A phenylalanine on one strand of the target, an ester cyclase, provided the only aromatic side chain in the site studied here. Around it lay small alanines and a mixture of charged and polar residues. The binder was a nanobody, numbered sequentially along its chain rather than by an antibody scheme.

Target sequence: MELIEVAKSWLKAMNEHDIDKMSSLCWKDAVGDEVAEPPPAEGSEQIATSYRELFTAYPDCAAEILNIFSGQNQVLAEVRWAGTNKGDFRGTPATGKFVDIRIAYIFKVDEKKISRITEYYDAATLARQIGLSP

Starting nanobody: EVQLVESGGGLVQAGGSLRLSCAASGSTLSDFINRWYRQAPGKQRELVASIFSSGTADYVDSVKGRFTISRDNAENTLYLQMNSLKPEDTAVYYCWDVDPSRGGAEYWGQGTQVTVSS

Structure prediction before any mutation:
């Protein structure tokens, strides 16, 4: 239960677009591993930079927890993530299109702080939704 | 076209309560998320509360335990129950909707003034 509350707090902060609060829930050397976009972010500062860019490009984005459970020192959260691509992102011009995808987050929690966030999503679905592929 | 109309604002003493309503017309409220924002004079508009269409709600820390967001799908209306009001809650309150079926088009109400006197 304590592990799940850390993950829920991080997701709540993400929905508030509160990067400082997100960083405070992570160890300074935490790793952000967006599997579809290597290499991993090394440290809470690189993670924060990534989310700052995301929130600029998707200013309305939010994630709804659909399923959440824990085991050992890890938490899995399956979420519905949605937002509108209103800004340039990762070398792609803004498309104005709405994205509505499923993301699986895996949080590794050590001593009540996050040491790793791994995220999986279907990049082909994202590309179709933002108009980069049929 | 969705139109959002807020009501229920006014002047209230500290410790009092108000219930804000946001009536949607022209289409139904989002199948994703609705939000209340507020803006005090000279400050940026800030998030207050969110509710997903599933009924799950989130609140910023400054209002948690005092405010309750809800929606009534039959009345096509979003609510914000505000209890234990403080002078720092004084702001114009705006409701916000997003329409996933229209490419994420967002809609704002005109705002309703809440003034909390000491």
């Amino acid at each position: 239960m304590e592990l799940i509350e850390v993950a829920k707090s991080w997701l709540k902060a993400m929905n508030e677009h509160d990067i400082d609060k997100m960083s405070s829930l992570c160890w300074k050397d935490a790793v952000g591993d967006e599997v579809a976009e290597p290499p991993p972010a090394e440290g809470s500062e690189q993670i924060a930079t990534s989310y700052r860019e995301l929130f600029t490009a998707y200013p309305d984005c939010a994630a709804e927890i659909l399923n959440i459970f824990s085991g050992q020192n890890q938490v899995l959260a399956e979420v519905r993530w949605a937002g509108t691509n209103k800004g340039d992102f990762r070398g792609t011009p803004a498309t104005g299109k709405f994205v509505d995808i499923r993301i699986a987050y895996i949080f590794k929690v050590d001593e009540k702080k996050i040491s790793r966030i791994t995220e999986y999503y279907d990049a082909a679905t994202l590309a179709r939704q933002i108009g980069l592929s049929p | 076209e969705v139109q959002l109309v807020e009501s229920g604002g006014g002047l209230v003493q500290a410790g009092g309560s108000l219930r804000l309503s946001c009536a949607a017309s022209g289409s139904t409220l989002s199948d994703f998320i609705n939000r209340w924002y507020r803006q005090a004079p000279g400050k940026q508009r800030e998030l207050v509360a969110s509710i997903f269409s599933s009924g799950t709600a989130d609140y910023v820390d400054s209002v948690k335990g005092r405010f309750t967001i809800s929606r009534d799908n039959a009345e096509n209306t979003l609510y914000l129950q505000m209890n234990s009001l403080k002078p720092e809650d004084t702001a114009v309150y705006y409701c916000w909707d997003v329409d996933p079926s229209r490419g994420g088009a967002e809609y704002w109400g005109q705002g309703t003034q809440v003034t909390v006197s000491s």

All structures and binding changes came from computation, and none was measured. Each trial mutated the best design so far, called the template, and was compared with it.

At the start, the binder's CDR1 placed Phe32 against target Ala62, Arg80 and Ala82, while its Asp31 formed a salt bridge and a backbone hydrogen bond with that arginine. In CDR2, Phe52 lay along target Ala62, Ala63 and Glu64, and Ser54 hydrogen-bonded to that glutamate. In CDR3, Pro100 rested on the target's phenylalanine, Phe98. The binder's framework reached the target helix carrying Lys12 and Glu16.

In trial 1, the F32R+S54H variant had a far weaker predicted bond with the target than the template did. It could not be placed reliably, so its new contacts were unknown. Arginine at binder position 32 may have been repelled by target Arg80, and histidine may have been too bulky to replace serine beside target Glu64.

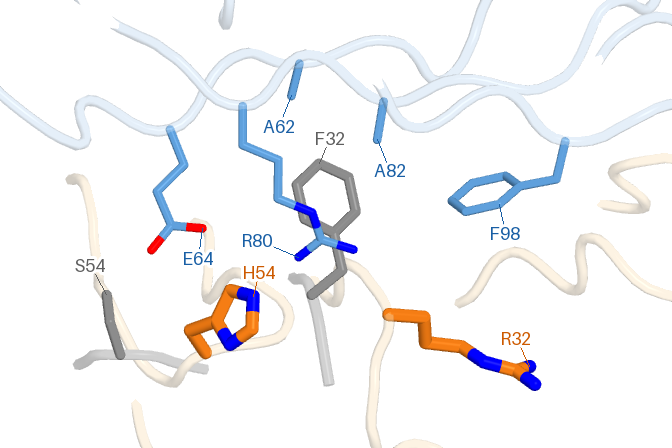
F32R+S54H is shown with target Ala62, Glu64, Arg80 and Ala82, with old side chains in gray, new ones in orange and target residues in blue. These views use one predicted model apiece and draw its polar contacts as dashes; only those that persist from model to model count as bonds in the text.

For F52Y in trial 2, predicted binding was greatly weakened, and no dependable pose emerged. The mutation added only a hydroxyl to the ring lying along target Ala62 to Glu64, which suggested that this snug position accommodated an extra polar group poorly.

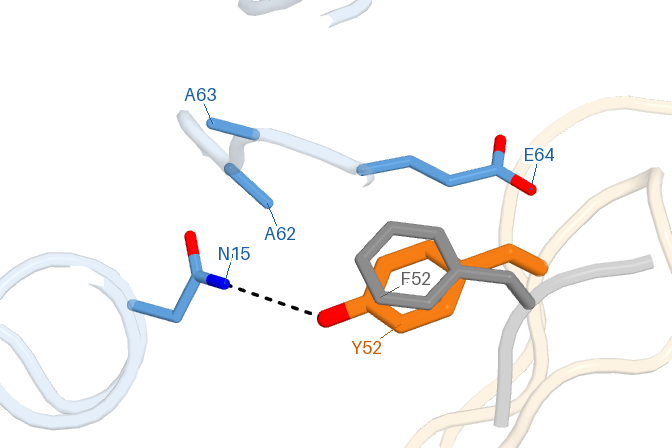
F52Y is shown beside target Asn15, Ala62, Ala63 and Glu64.

With F32Y+S54K in trial 3, the computed affinity fell sharply. The variant's position on the target was uncertain. Tyrosine brought a hydroxyl to a ring seated on target alanines, and lysine, though opposite in charge to target Glu64, may have been too long to reproduce the serine's hydrogen bond.

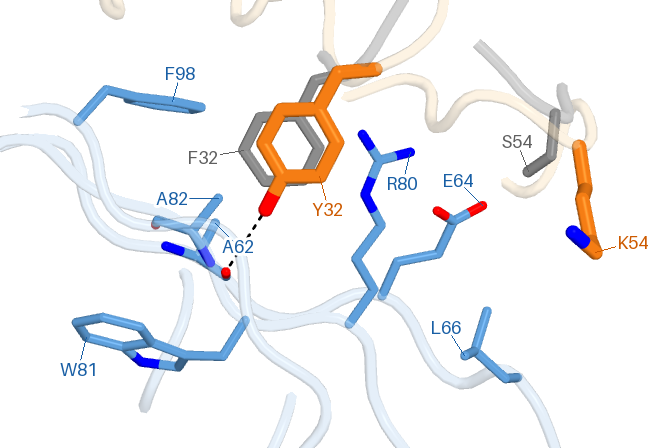
F32Y+S54K is shown with target Ala62, Glu64, Arg80, Ala82 and Phe98.

In trial 4, the T56S+D58E variant appeared in the prediction to bind more strongly than the template, and replaced it. In CDR2, Asp58 had only grazed target Lys12 and Asn15, whereas Glu58 hydrogen-bonded to Asn15, plausibly because it reached one carbon farther. Ser56 brushed target Glu64, where threonine had made no lasting contact. Binder Phe32 also gained contact with target Phe98, while binder Asp31 lost its salt bridge. Neither mutation was tested alone.

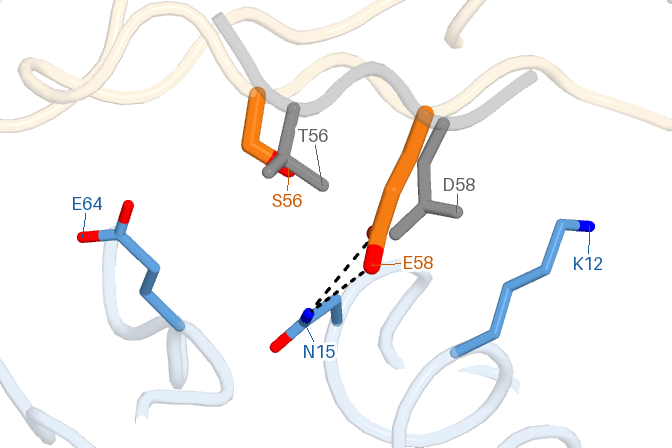
T56S+D58E is shown with target Lys12, Asn15 and Glu64.

The model for trial 5 suggested that R35H+P100L loosened binding greatly. No pose could be trusted. In the template, CDR1 Arg35 had lightly touched target Asn15 and Asp60 to Ala62, and binder Pro100 had met target Phe98. Histidine offered less reach, and leucine removed a ring that may have shaped CDR3.

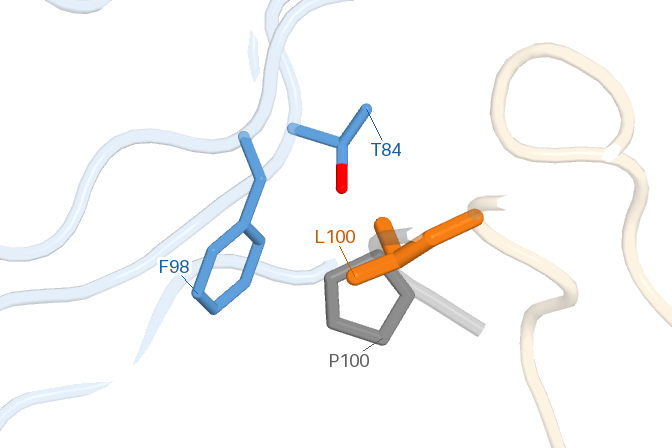
P100L is shown near target Thr84 and Phe98, with the variant laid onto the earlier design's pose.

In trial 6, the binder bearing F32H+G103D was predicted to fall far short of the template. Its placement was unresolved. Histidine offered a more polar ring to target Ala62, Ala82 and Phe98, and aspartate added bulk and charge where CDR3 Gly103 had skimmed target Thr84 and Gly96. Either could have been responsible.

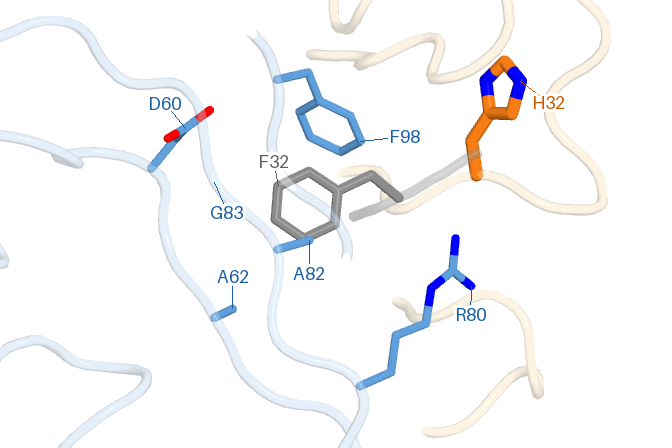
F32H is shown with target Ala62, Arg80, Ala82 and Phe98.

In the V98I+E106Q variant of trial 7, the modeled bond with the target was stronger, making this the new template. In CDR3, Val98 had just brushed target Asp60, whereas the larger Ile98 settled against target Phe98. Binder Glu106 had formed a salt bridge with target Lys86, but in the starting design it had also sat near the like-charged target Asp60. Neutral Gln106 gave up the bridge and hydrogen-bonded to that aspartate. Better nonpolar contact and relief of repulsion were both plausible contributors.

Elsewhere, binder Arg35 gained a hydrogen bond to the backbone of target Asn15, and binder Ser53 gained one to target Glu64. The binder's Phe32, Phe52 and Trp96 lost their packing against target Phe98, Ala62 and Asp60, respectively.

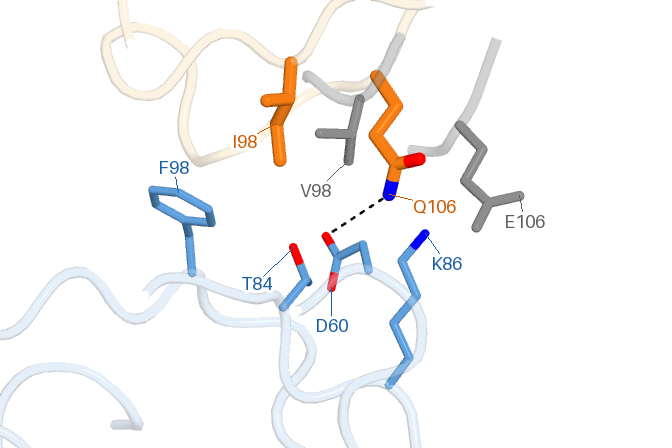
V98I+E106Q is shown with target Asp60, Thr84, Lys86 and Phe98.

For G103R+Q106K in trial 8, the prediction was much weaker binding, without a credible pose. Arginine replaced a glycine passing close to target Phe98, and lysine replaced the glutamine bonded to target Asp60. Crowding or repulsion from target Lys86 may have outweighed any attraction to the aspartate.

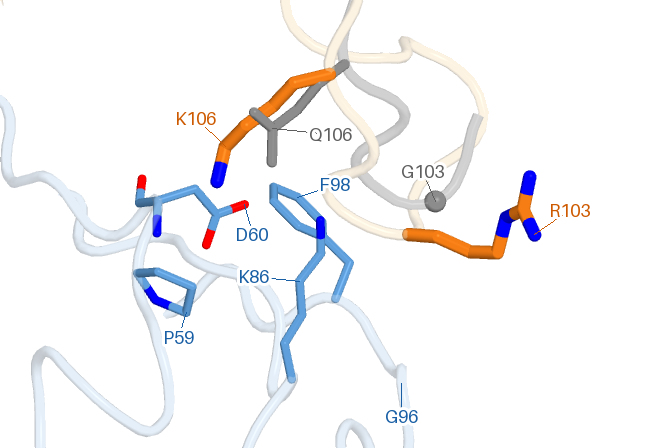
G103R+Q106K is shown near target Asp60, Lys86 and Phe98, with the variant laid onto the earlier design's pose.

With I33L+P100W in trial 9, the expected affinity fell. CDR1 Leu33 grazed target Ala62, as isoleucine had. Binder Trp100 kept the contact with target Phe98 and also reached target Gly83, but binder Ile98 lost its hold on the phenylalanine. Binder Asp31 lost its backbone bond to target Arg80, and framework Val60 came away from target Glu16. The large ring may have gained local contact by displacing the rest of the binder.

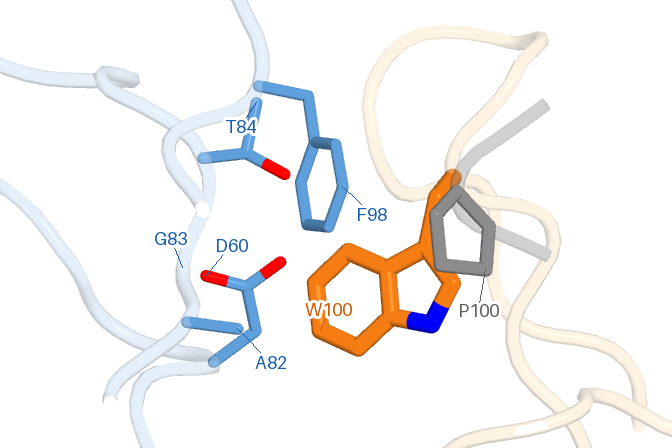
P100W is shown with target Gly83, Thr84 and Phe98, with the old binder laid onto the new pose.

In trial 10, the Y59E variant was predicted to bind more strongly than the template, and was carried forward. This CDR2 position hydrogen-bonded to target Lys12 through its backbone both before and after, so the contacts did not explain the gain.

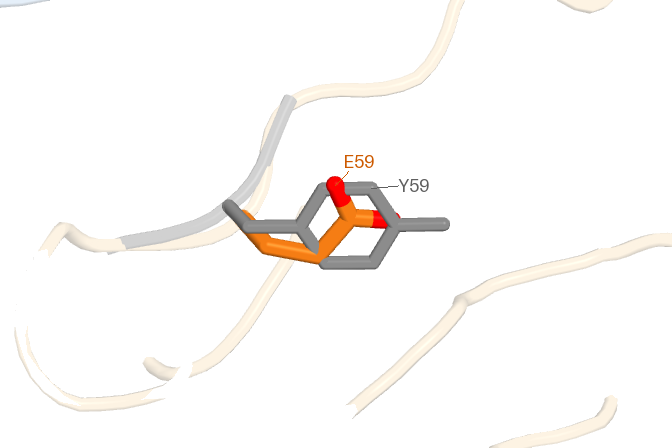
Y59E is shown with no target residue close enough to be drawn.

The modeled complex in trial 11 indicated that E58G loosened binding considerably. Binder Glu58 had lain against target Lys12 and hydrogen-bonded to target Asn15, and glycine kept neither contact. Binder Arg35 shifted its hydrogen bonding from the backbone of target Asn15 to that of target Asp60 and Cys61, and binder Phe52 regained target Ala62, evidently without compensating. This single mutation supported the glutamate as an anchor on the helix.

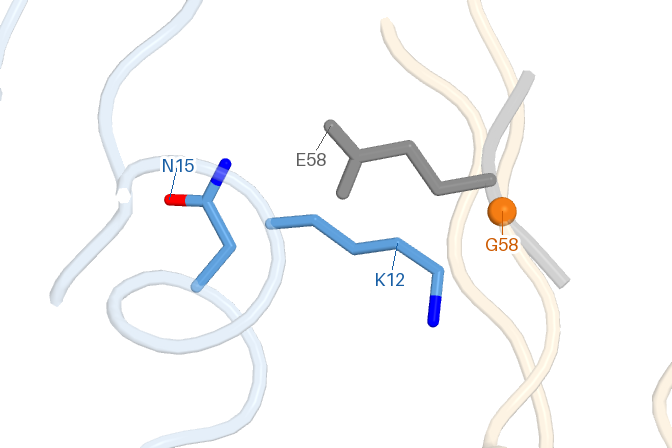
E58G is shown with target Lys12 and Asn15.

In trial 12, the binder bearing I33L+F52Y underperformed the template by a wide margin in predicted binding. Binder position 33 again only skimmed target Ala62. Binder Tyr52 stayed against target Glu64 but left Ala63 and hydrogen-bonded to target Asn15, while binder Glu58 lost its own bond to that asparagine. The hydroxyl may therefore have competed with the glutamate for a partner.

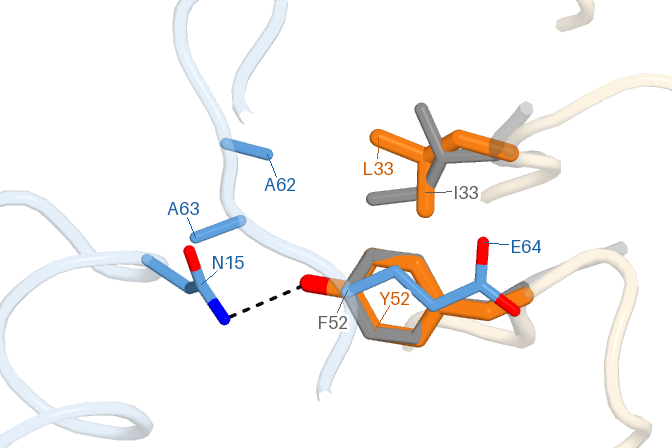
I33L+F52Y is shown with target Asn15, Ala62, Ala63 and Glu64.

In the F52Y+P100W variant of trial 13, the computed bond with the target was far weaker. No reliable pose showed what became of the binder's contacts with target Ala63, Glu64 and Phe98. Given trial 2, the tyrosine alone could have accounted for the loss.

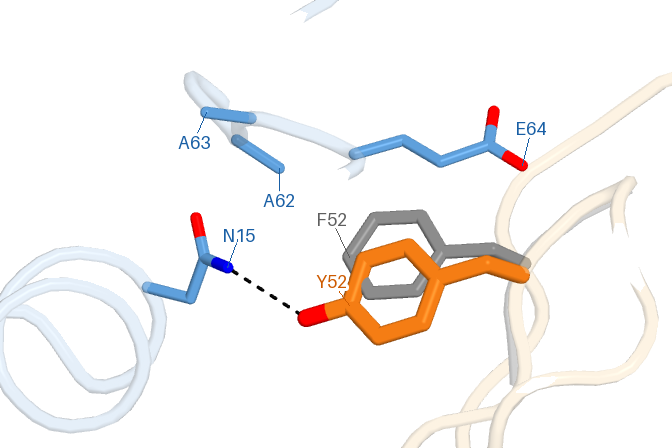
F52Y is shown against target Asn15, Ala62, Ala63 and Glu64.

For F32I+F52Y in trial 14, predicted binding was severely weakened, and the pose was again uncertain. Isoleucine kept binder position 32 nonpolar but removed the flat ring facing target Ala62, Arg80 and Ala82. Its effect could not be separated from the tyrosine's.

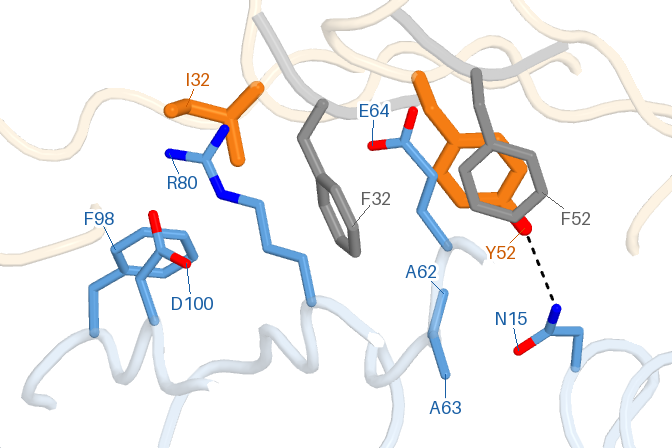
F32I+F52Y is shown with target Asn15, Ala62, Glu64 and Arg80.

With G104F in trial 15, the modeled affinity dropped steeply, leaving no trustworthy pose. CDR3 Gly104 had lightly touched target Thr84 and Phe98. A nearby aromatic partner was evidently not enough, perhaps because the new ring had no room or the loop needed glycine's flexibility.

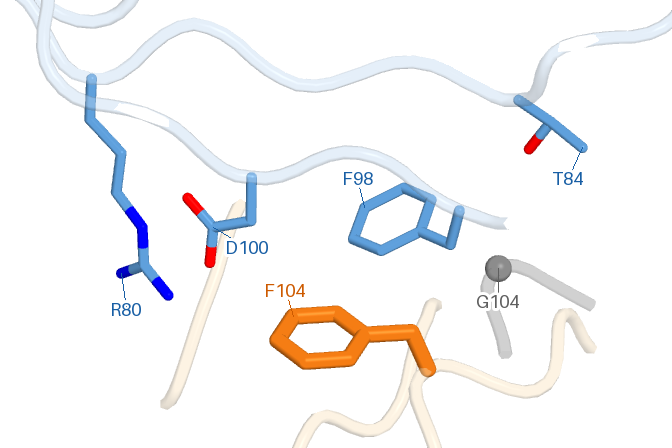
G104F is shown with target Arg80, Thr84, Phe98 and Asp100.

In trial 16, the R35Y+P100V variant appeared in the prediction to bind much less strongly than the template. It could not be positioned with confidence. Tyrosine replaced the arginine bonded to the backbone of target Asn15, and valine replaced the proline resting on target Phe98. As in trial 5, the two effects were inseparable.

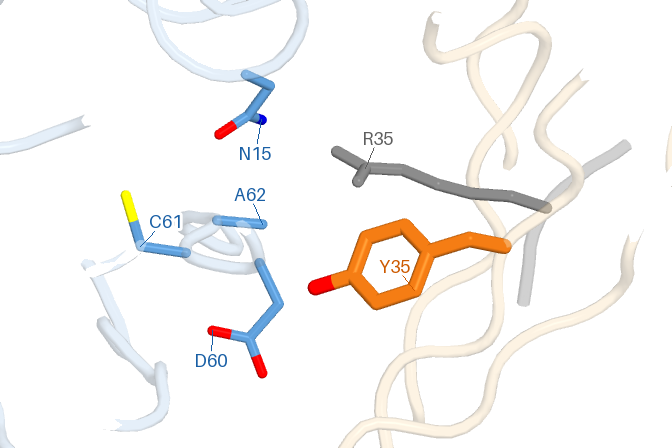
R35Y is shown with target Asn15, Asp60, Cys61 and Ala62.

The model for trial 17 suggested that F32I+E58M greatly loosened binding, and it gave no secure pose. Isoleucine again removed the ring beside target Arg80. Methionine roughly matched glutamate in length but lacked the carboxylate that had bonded to target Asn15, consistent with a need for polar chemistry there.

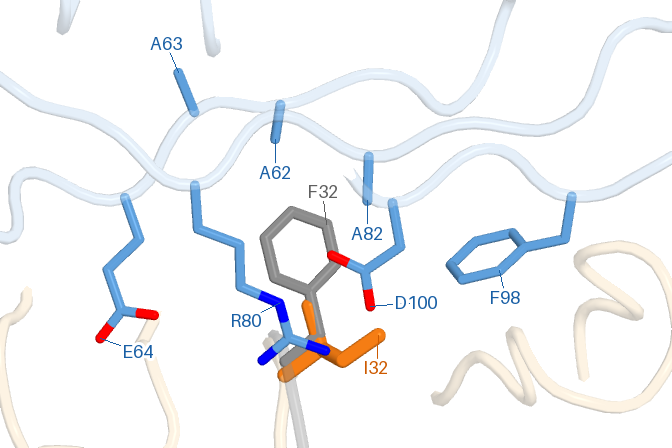
F32I is shown near target Ala62, Arg80 and Ala82, with the variant laid onto the earlier design's pose.

The best design was the template from trial 10, carrying T56S+D58E+Y59E+V98I+E106Q. It had a confidently modeled interface and was predicted to bind far better than the starting nanobody.

Final nanobody: EVQLVESGGGLVQAGGSLRLSCAASGSTLSDFINRWYRQAPGKQRELVASIFSSGSAEEVDSVKGRFTISRDNAENTLYLQMNSLKPEDTAVYYCWDIDPSRGGAQYWGQGTQVTVSS

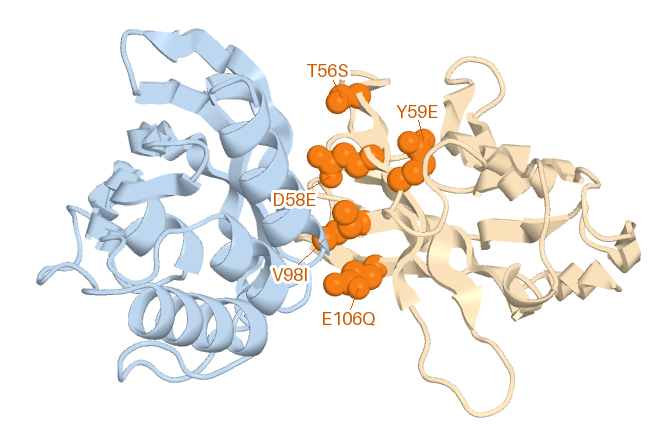
The whole final complex is shown with the target in pale blue, the binder in pale orange and side chains that differ from the start as orange spheres.

On the target's strands, the predictions favored close-fitting nonpolar side chains: binder Phe32 against Ala62, Arg80 and Ala82, binder Phe52 along Ala63 and Glu64, and binder Ile98 and Pro100 on Phe98. On the target's helix, they favored binder Glu58, long and polar enough to bond with Asn15, supported by binder Arg35 and by the salt bridge from framework Asp61 to Lys12. Small hydroxyls at binder positions 53 and 54 suited target Glu64, and a neutral amide at binder position 106 suited target Asp60. Glutamate was also preferred to tyrosine at binder position 59, for reasons that remained unclear.

The clearest things to avoid, each isolated by a single mutation, were a hydroxyl on binder Phe52, removal of the Glu58 side chain and a bulky ring in place of Gly104. Replacing binder Phe32, Arg35, Ser54, Pro100 or Gly103 was also disfavored, though only in paired mutations. Overall, the predictions favored modest adjustments of reach and charge over added bulk.